The target is a DUF3793 domain-containing protein from Eubacteriales, a family named for a domain of unknown function. The binder is a 90-residue minibinder. Every structure described here, and every verdict on whether a mutation helped or hurt binding, was computed, and none has been checked by measurement.

Target sequence: MSDEMIIEHCSPTLAGIKTGNLFSCEYSDRQCFLKEICRLNRVLVKKGINAIPVRYSENRVLIYVFRPAFLAKDFKDNDTASLLEELGYEATDVRACVRCLSKKLFNLSSSKEFPHEIGLFLGYPVDDVKGFMKHKGECSKCTGRWKVYGDVERAKQTFDKYDKCTRDYMKRFRAGTSLDSLTVFA

Starting design: MKKKSKKLIKKLKKIFNKEIKKIAKIAKKTGSEKAEIAYWLLVSLEVIIDHFVEDVNKSDSDKKDFKNAIKLLIILLEEFFSVIYYYIKK

The two are predicted to dock like this:
């Protein structure tokens, strides 16, 4: 897991414009990977970002990179908190929410549904998360980083903002700017 | 499933949960940025430990797989506490 990979997948979170990102990568040696997670957290934690491996498979790991302060703020929204409580989360305890999501992701099997509420942990609009769950991923109004069921124009503006952020960050990284310098304190 | 191993892992989780509660109190009481950082690093470590516990519980593997899991846990403890102490002692 490299700094370039983090920037490619997580730039909106690094820039302080998104609550979190989720991505998977390959690993061959769990010990080396876990040392890389610790190194990554040394760089990012002082900027308000945590990186947590939330699911391992044979040769892939799913990594949640997020801003706990943004997550806590998102969960104060009444609609978001209500949905989380319906799904068994303690919405006022963000640590417990992250642990609960991690347990759901870790215990996934081929017969279990993916926890679609994960969009709330990534900063997706609650109406789009609700719409996805209601329609089981069908009949969206448009699709980008997530499937849109609510305000299409706002979502498209957000997709464009995230895409521009990622392109800018990748360009600056390849020109020599470090991960630490790219990551906004927020 | 190995009862000794489960007991040890449960004891480790209890110790970490106690430390997490201490740091959470300091962060809430002082508003300290250092304490908030330490708190979320401990949450991250606790999540990783939960994954190791579930790996041990799901494995019908021999003692070698369990010993490897414990070695990984010790490495994680050393690395995460190194980061935590750096931020706390500032």
């Amino acid at each position: 897991m490299s700094d370039e990979m983090i920037i490619e997948h997580c730039s909106p979170t690094l820039a302080g414009i998104k609550t979190g990102n989720l991505f998977s990568c390959e690993y061959s040696d769990r010990q080396c990977f876990l040392k890389e997670i610790c190194r990554l957290n040394r760089v990012l934690v002082k900027k308000g970002i945590n990186a947590i491996p939330v699911r391992y498979s044979e040769n892939r790991v799913l990594i949640y990179v997020f801003r706990p302060a943004f997550l806590a703020k998102d969960f104060k929204d009444n609609d978001t908190a209500s949905l989380l409580e319906e799904l068994g989360y303690e919405a006022t305890d963000v640590r417990a929410c992250v642990r609960c999501l991690s347990k759901k992701l870790f215990n996934l099997s081929s017969s279990k549904e993916f926890p679609h509420e994960i969009g709330l942990f990534l900063g997706y609009p609650v109406d789009d998360v609700k719409g996805f769950m209601k329609h089981k991923g069908e009949c969206s109004k448009c699709t980008g980083r997530w499937k849109v069921y609510g305000d299409v124009e706002r979502a498209k503006q957000t997709f464009d903002k995230y895409d521009k952020c990622t392109r800018d960050y990748m360009k600056r990284f390849r020109a020599g700017t470090s991960l630490d310098s790219l990551t906004v304190f927020a | 499933m190995k009862k000794k191993s489960k007991k040890l892992i449960k004891k480790l989780k209890k110790i970490f949960n106690k430390e997490i509660k201490k740091i959470a109190k300091i962060a809430k009481k002082t508003g300290s940025e250092k304490a908030e950082i330490a708190y979320w690093l401990l949450v991250s470590l606790e999540v990783i430990i939960d994954h190791f516990v579930e790996d041990v519980n799901k494995s019908d593997s021999d003692k070698k797989d369990f010993k490897n899991a414990i070695k990984l846990l010790i490495i994680l403890l050393e690395e995460f506490f190194s980061v935590i102490y750096y931020y706390i002692k500032k």

The starting design met the target with its second and third helices. Helix 2 carried most of the modelled interface. Its W40 lay in the middle, against the target's F66, P68, V94, R95 and V98, while its backbone hydrogen-bonded to the target's N50. Around it, the binder's S44, V47, I48 and H51 followed the target strand that runs from N50 to Y56. The binder's E46 and D55 formed salt bridges with target arginines, E46 with R95 and R99, and D55 with R30. Helix 3 covered the neighbouring target helix, where the binder's L72, L76, E79, F80, V83 and Y87 lay near L34, C38, R42 and K46. The site is therefore mixed: a greasy patch and an exposed strand, ringed by positive charge.

The first mutant, D55M/K58L, was inferior by the score to the starting design, which remained the best design so far. Both mutations sit toward the end of helix 2. In the starting design D55 held a salt bridge with the target's R30, and K58 made only slight contact with the target's F106 and N107. Neither new side chain could be placed with confidence. Methionine has no charge to offer an arginine, so the lost salt bridge probably contributed, but with two mutations together the blame cannot be divided.

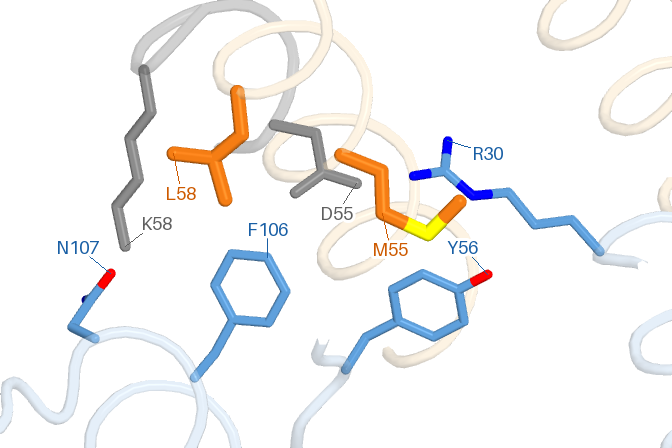
D55M/K58L beside the target's R30, Y56, F106 and N107, with the old side chains in gray, the new ones in orange and the target's residues in blue. Dashes in these pictures mark polar contacts in a single prediction; the text counts only contacts that most of the models share.

The next mutant, E33F/V83L, was superior by the score, and by a wide margin, so it became the best design so far. Residue 33 is near the start of helix 2, where the glutamate had only grazed the target's F185, in a loop near the target's C-terminal end. Phenylalanine settled against F185, and an aromatic ring is a more natural partner for another ring than a charged side chain is. On helix 3, L83 kept the contact that V83 had made with the target's R42. The new contact makes E33F the more visible change, yet the two mutations were never separated, so the predicted gain belongs to the pair.

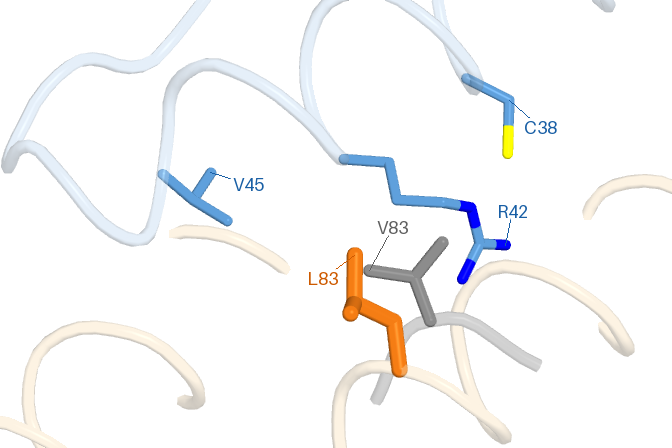
V83L on the binder's helix 3, with the target's C38, R42 and V45.

K58T was then made on that improved design, and it is expected to hurt binding. The best design so far was unchanged. K58 still had its light contact with the target's F106 and N107, and threonine had no steady contact with the target at all. The likeliest reason is length: threonine is much shorter than lysine and may simply fall short. A contact that slight is thin evidence for the whole loss, however.

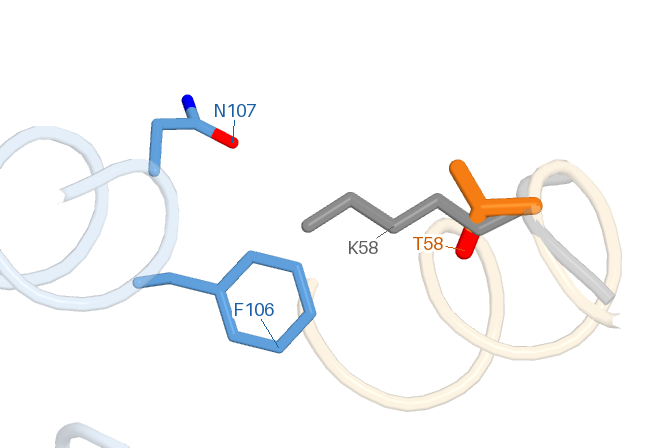
K58T near the target's F106 and N107.

S44T, in the middle of helix 2, is expected to help, and it was carried forward as the best design so far. The serine had hydrogen-bonded to the target's N50 and rested on I52, both on the exposed strand. Threonine did both of the same things. It keeps serine's hydroxyl and adds a methyl group, so a little more nonpolar surface against I52 is a reasonable explanation for the predicted improvement.

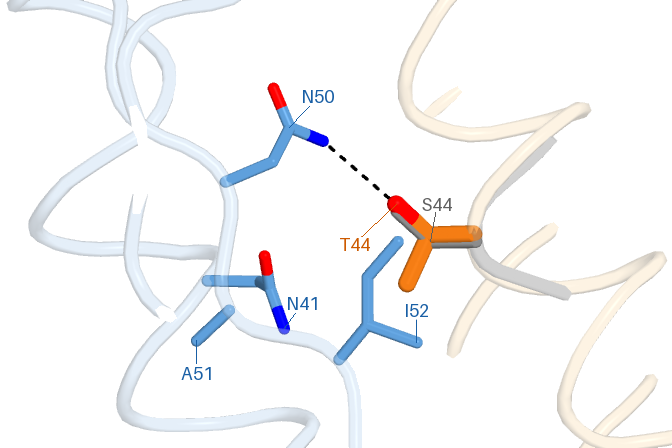
S44T against the target's N41, N50, A51 and I52.

L83F returned to helix 3 and was far inferior by the score, so L83 stayed. Judged by its own contacts, the phenylalanine looked well placed: it kept the target's R42 and added V45. The losses were elsewhere. The binder's W40 no longer made its backbone hydrogen bond to the target's N50, and the binder's Y87 came away from V45. The larger ring may have crowded its surroundings and disturbed better contacts, a reminder that a new contact at the mutated position can cost more than it brings.

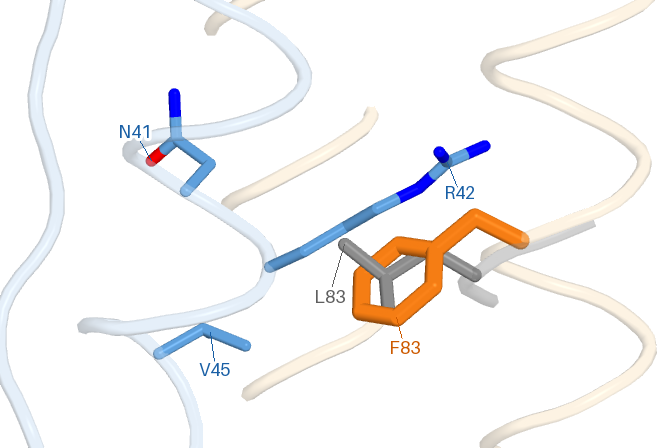
L83F with the target's N41, R42 and V45.

E54Y, on the later part of helix 2, made no real difference by the score, and the best design so far kept its glutamate. E54 had lain against the target's F106. The tyrosine held that contact, reached N107 as well and hydrogen-bonded to it. Nearby, the binder's D50 gained contact with F106 and H51 gained contact with R55, but H51 lost its contact with V54 and its hydrogen bond to S102. The gains and losses may have roughly cancelled, which would fit the level prediction.

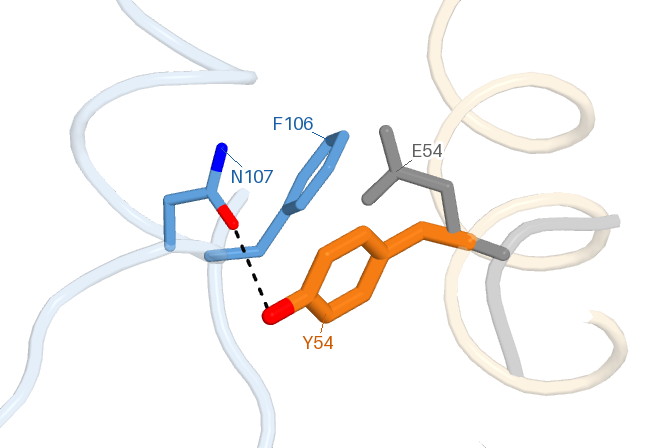
E54Y beside the target's F106 and N107.

The mutant L41F/V47T was far inferior by the score and was not carried forward. Both residues are on helix 2. The binder's L41 had rested on the target's V45, and F41 kept that contact while adding the target's N41. V47 had lain against the target's I52 and R99; T47 gave up both and hydrogen-bonded to the backbone of P53. The wider interface also changed. The binder's N17 and I20, on helix 1, now met R99, while F33 lost F185, and W40 lost both V94 and its backbone hydrogen bond to N50. Exchanging a nonpolar valine for a more polar threonine may have weakened the greasy contact, but the pair does not show which mutation did the harm.

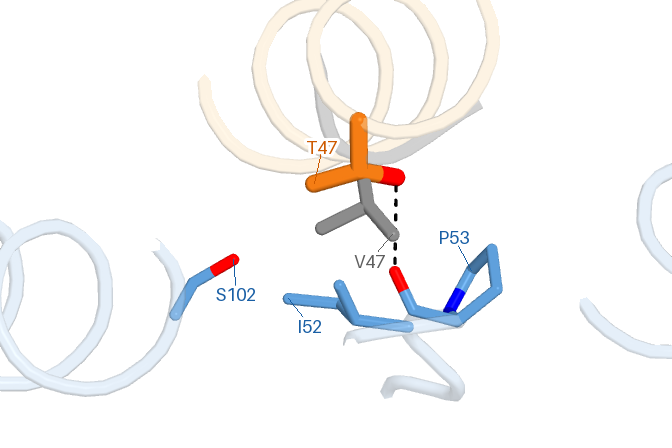
V47T near the target's I52, P53 and S102, with the old binder laid onto the new pose.

E46K reversed a charge on helix 2 and left the score essentially level, so the best design so far kept E46. The glutamate had formed salt bridges with the target's R95 and R99. Lysine put a positive charge close to R99, where like charges should repel. A clear penalty would have been the natural guess, and the contacts do not explain why none was predicted.

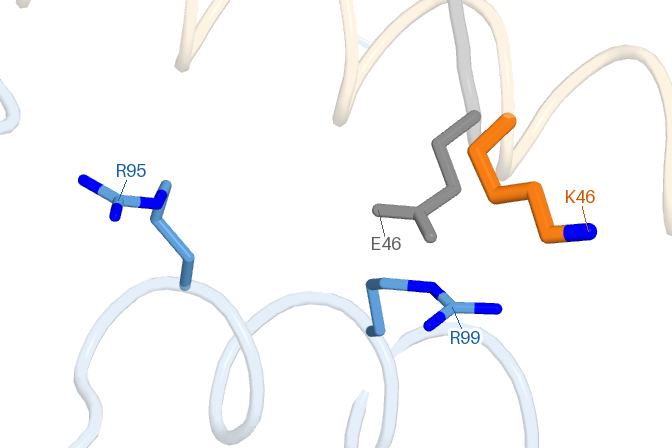
E46K near the target's R95 and R99.

I48G/H51F, again on helix 2, was far inferior by the score, and both original residues were kept. The binder's I48 had rested on the target's P53, whereas glycine, with no side chain to offer, only brushed L34. H51 had touched V54 and F106 and hydrogen-bonded to S102; F51 touched Y56 instead. As with L41F/V47T, helix 1 met R99 through N17 and I20, while F33 lost F185 and W40 lost V94 and the hydrogen bond to N50. Losing the isoleucine side chain is a plausible part of the damage, but this pair cannot separate it from the change at H51.

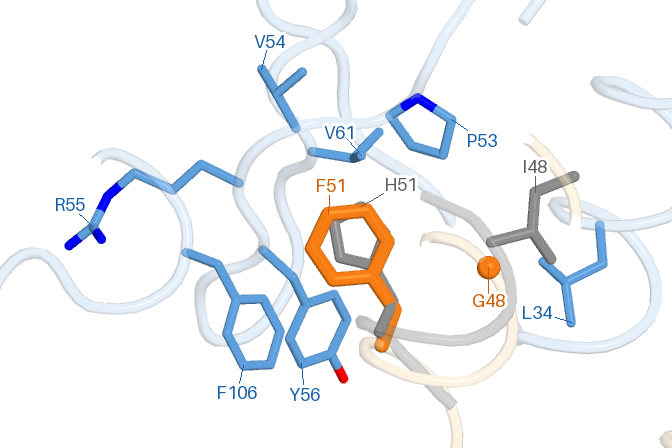
I48G/H51F among the target's L34, P53, V54, R55, Y56, V61 and F106, with the old binder laid onto the new pose.

E46D tried the other acid at position 46 and was about equal by the score, so again E46 was retained. Aspartate kept the negative charge but only skimmed R99, and the salt bridges with R95 and R99 were gone. Its shorter side chain probably explains the lost reach. Together with E46K, this suggests that the predicted binding depends little on the salt bridges at this position.

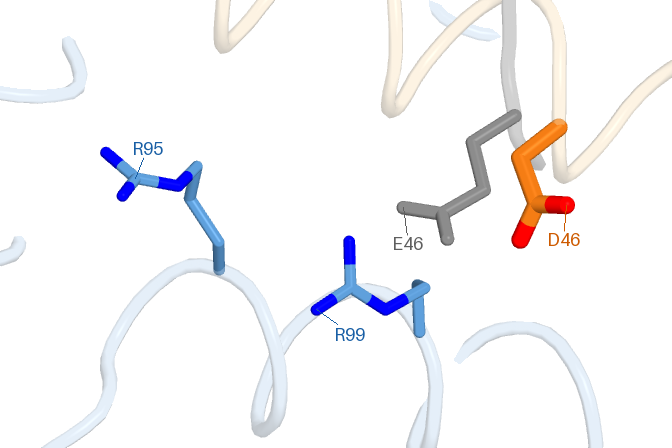
E46D near the target's R95 and R99.

K58V is expected to hurt, and K58 stayed in the best design so far. The lysine's faint contact with the target's F106 disappeared, and valine found no steady contact to replace it. Like threonine, valine is shorter than lysine, so lost reach remains a fair inference, though again a weak contact has to account for a plain loss.

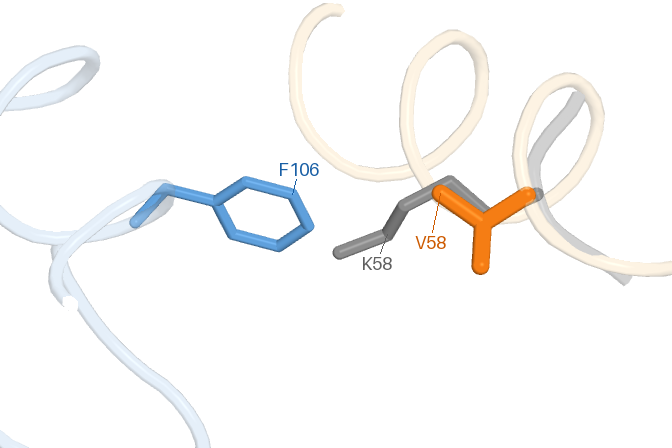
K58V beside the target's F106.

F80L, on helix 3, was inferior by the score, and the phenylalanine was kept. Both side chains rested on the target's C38, so that contact alone does not separate them. Leucine is smaller and has no ring, and may have filled the space less well. The binder's T44 also lost its hydrogen bond to the target's N50, although nothing in the contacts shows how the two changes were linked.

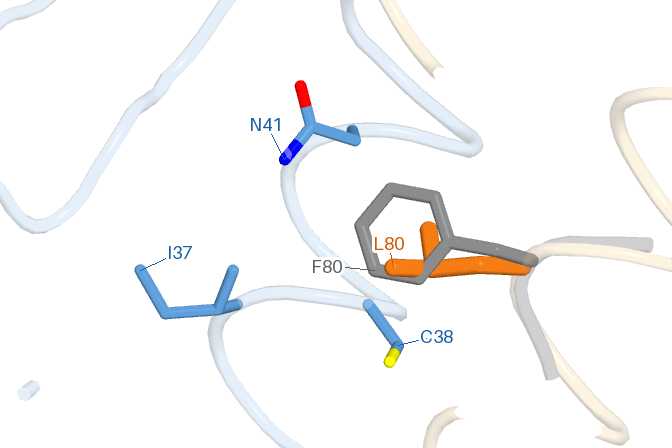
F80L with the target's I37, C38 and N41.

W40V altered the centre of helix 2 and was far inferior by the score, leaving the best design so far as it was. The tryptophan had covered the target's F66, P68, V94 and V98, with its backbone hydrogen-bonded to N50. The valine could not be placed with confidence. It is nonpolar too, but much smaller, and probably could not cover so broad a patch.

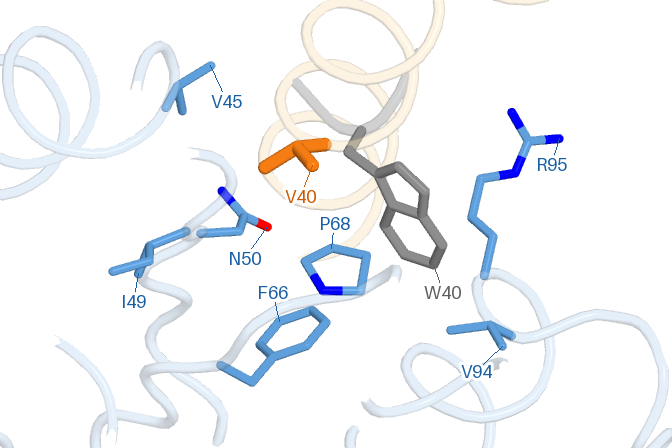
W40V among the target's V45, I49, N50, F66, P68, V94 and R95.

H51N left the score about where it was, and H51 was retained. The histidine's contact with the target's V54 and its hydrogen bond to S102 were lost. In exchange, asparagine hydrogen-bonded to the backbone of P53 and touched Y56, while the contact with F106 survived. One polar side chain seems to have stood in for another, with a different set of partners.

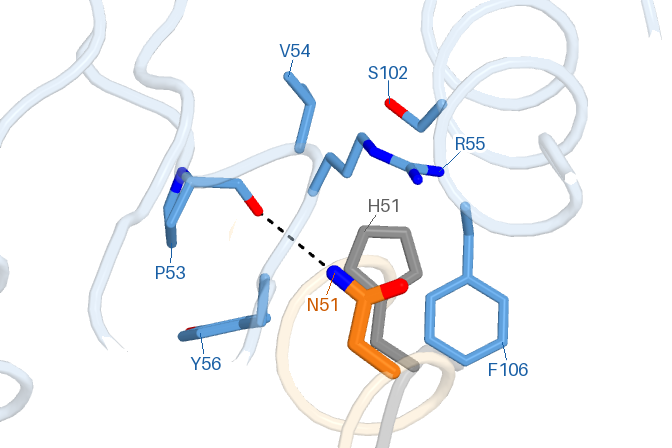
H51N near the target's P53, V54, R55, Y56, S102 and F106.

L77M, on helix 3, was superior by the score and became the best design so far. Neither leucine nor methionine had any steady contact with the target. The only change at the interface was that the binder's W40 now also touched the target's N50. Any benefit must therefore be indirect, and the contacts do not really explain it.

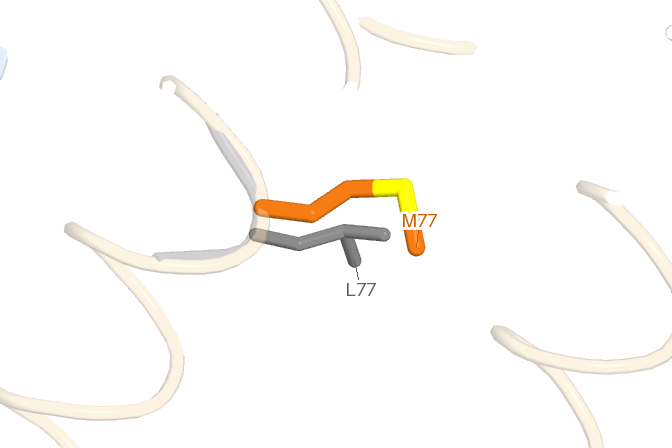
L77M on the binder's helix 3, where no target residue is close enough to be drawn.

W40Q was far inferior by the score, so the tryptophan stayed. Glutamine kept the backbone hydrogen bond to the target's N50, but its side chain touched only P68, leaving N50, F66, V94, R95 and V98. Elsewhere, the binder's V43 gained V98 and Y87 gained K46, while E36 lost its salt bridge with R95 and L72 lost R30. A polar, ringless side chain is a poor match for a largely greasy patch, and the surviving backbone bond evidently did not make up for it.

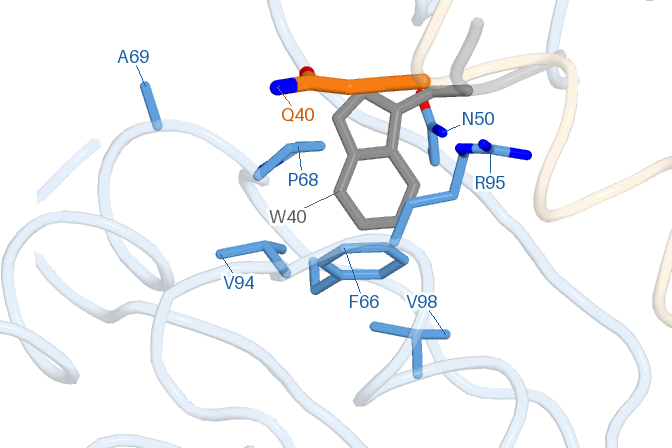
W40Q among the target's N50, F66, P68, A69, V94, R95 and V98.

The overall best was therefore the design carrying E33F/S44T/L77M/V83L, which was far superior by the score to the starting design.

Final design: MKKKSKKLIKKLKKIFNKEIKKIAKIAKKTGSFKAEIAYWLLVTLEVIIDHFVEDVNKSDSDKKDFKNAIKLLIILMEEFFSLIYYYIKK

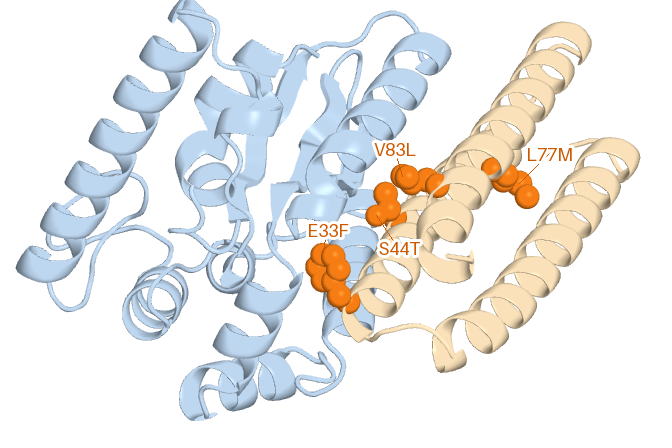
The whole final complex, with the target in pale blue, the binder in pale orange and the side chains that differ from the starting design shown as orange spheres.

What the predictions favor for this target is, above all, a broad aromatic residue at the centre of helix 2. W40 covers the patch formed by F66, P68, V94 and V98, and neither a small nonpolar residue nor a polar one replaced it. Beside it, position 44 favors a small side chain with a hydroxyl for N50 and a methyl for I52, which threonine supplies. At position 33, phenylalanine against F185 looks promising, though its gain was shared with V83L. On helix 3, position 80 favors phenylalanine over leucine, while position 83 favors leucine over phenylalanine. Methionine is preferred at 77 for reasons that remain unclear.

K58 is best left alone, since threonine and valine were each expected to hurt and leucine did no better alongside D55M. The target's arginines invite acidic partners, and the final model pairs E36 with R95, D55 with R30 and E79 with R42. Charge was not decisive everywhere, however, because position 46 tolerated both lysine and aspartate. Positions 51 and 54 also have some freedom, as H51N and E54Y changed little. More caution is due at L41, V47 and I48, whose nonpolar side chains were altered only in pairs that scored far worse. The things to avoid are shrinking or polarizing the central tryptophan, adding bulk at 83, and judging a mutation by its own new contacts while neighbouring ones are being lost.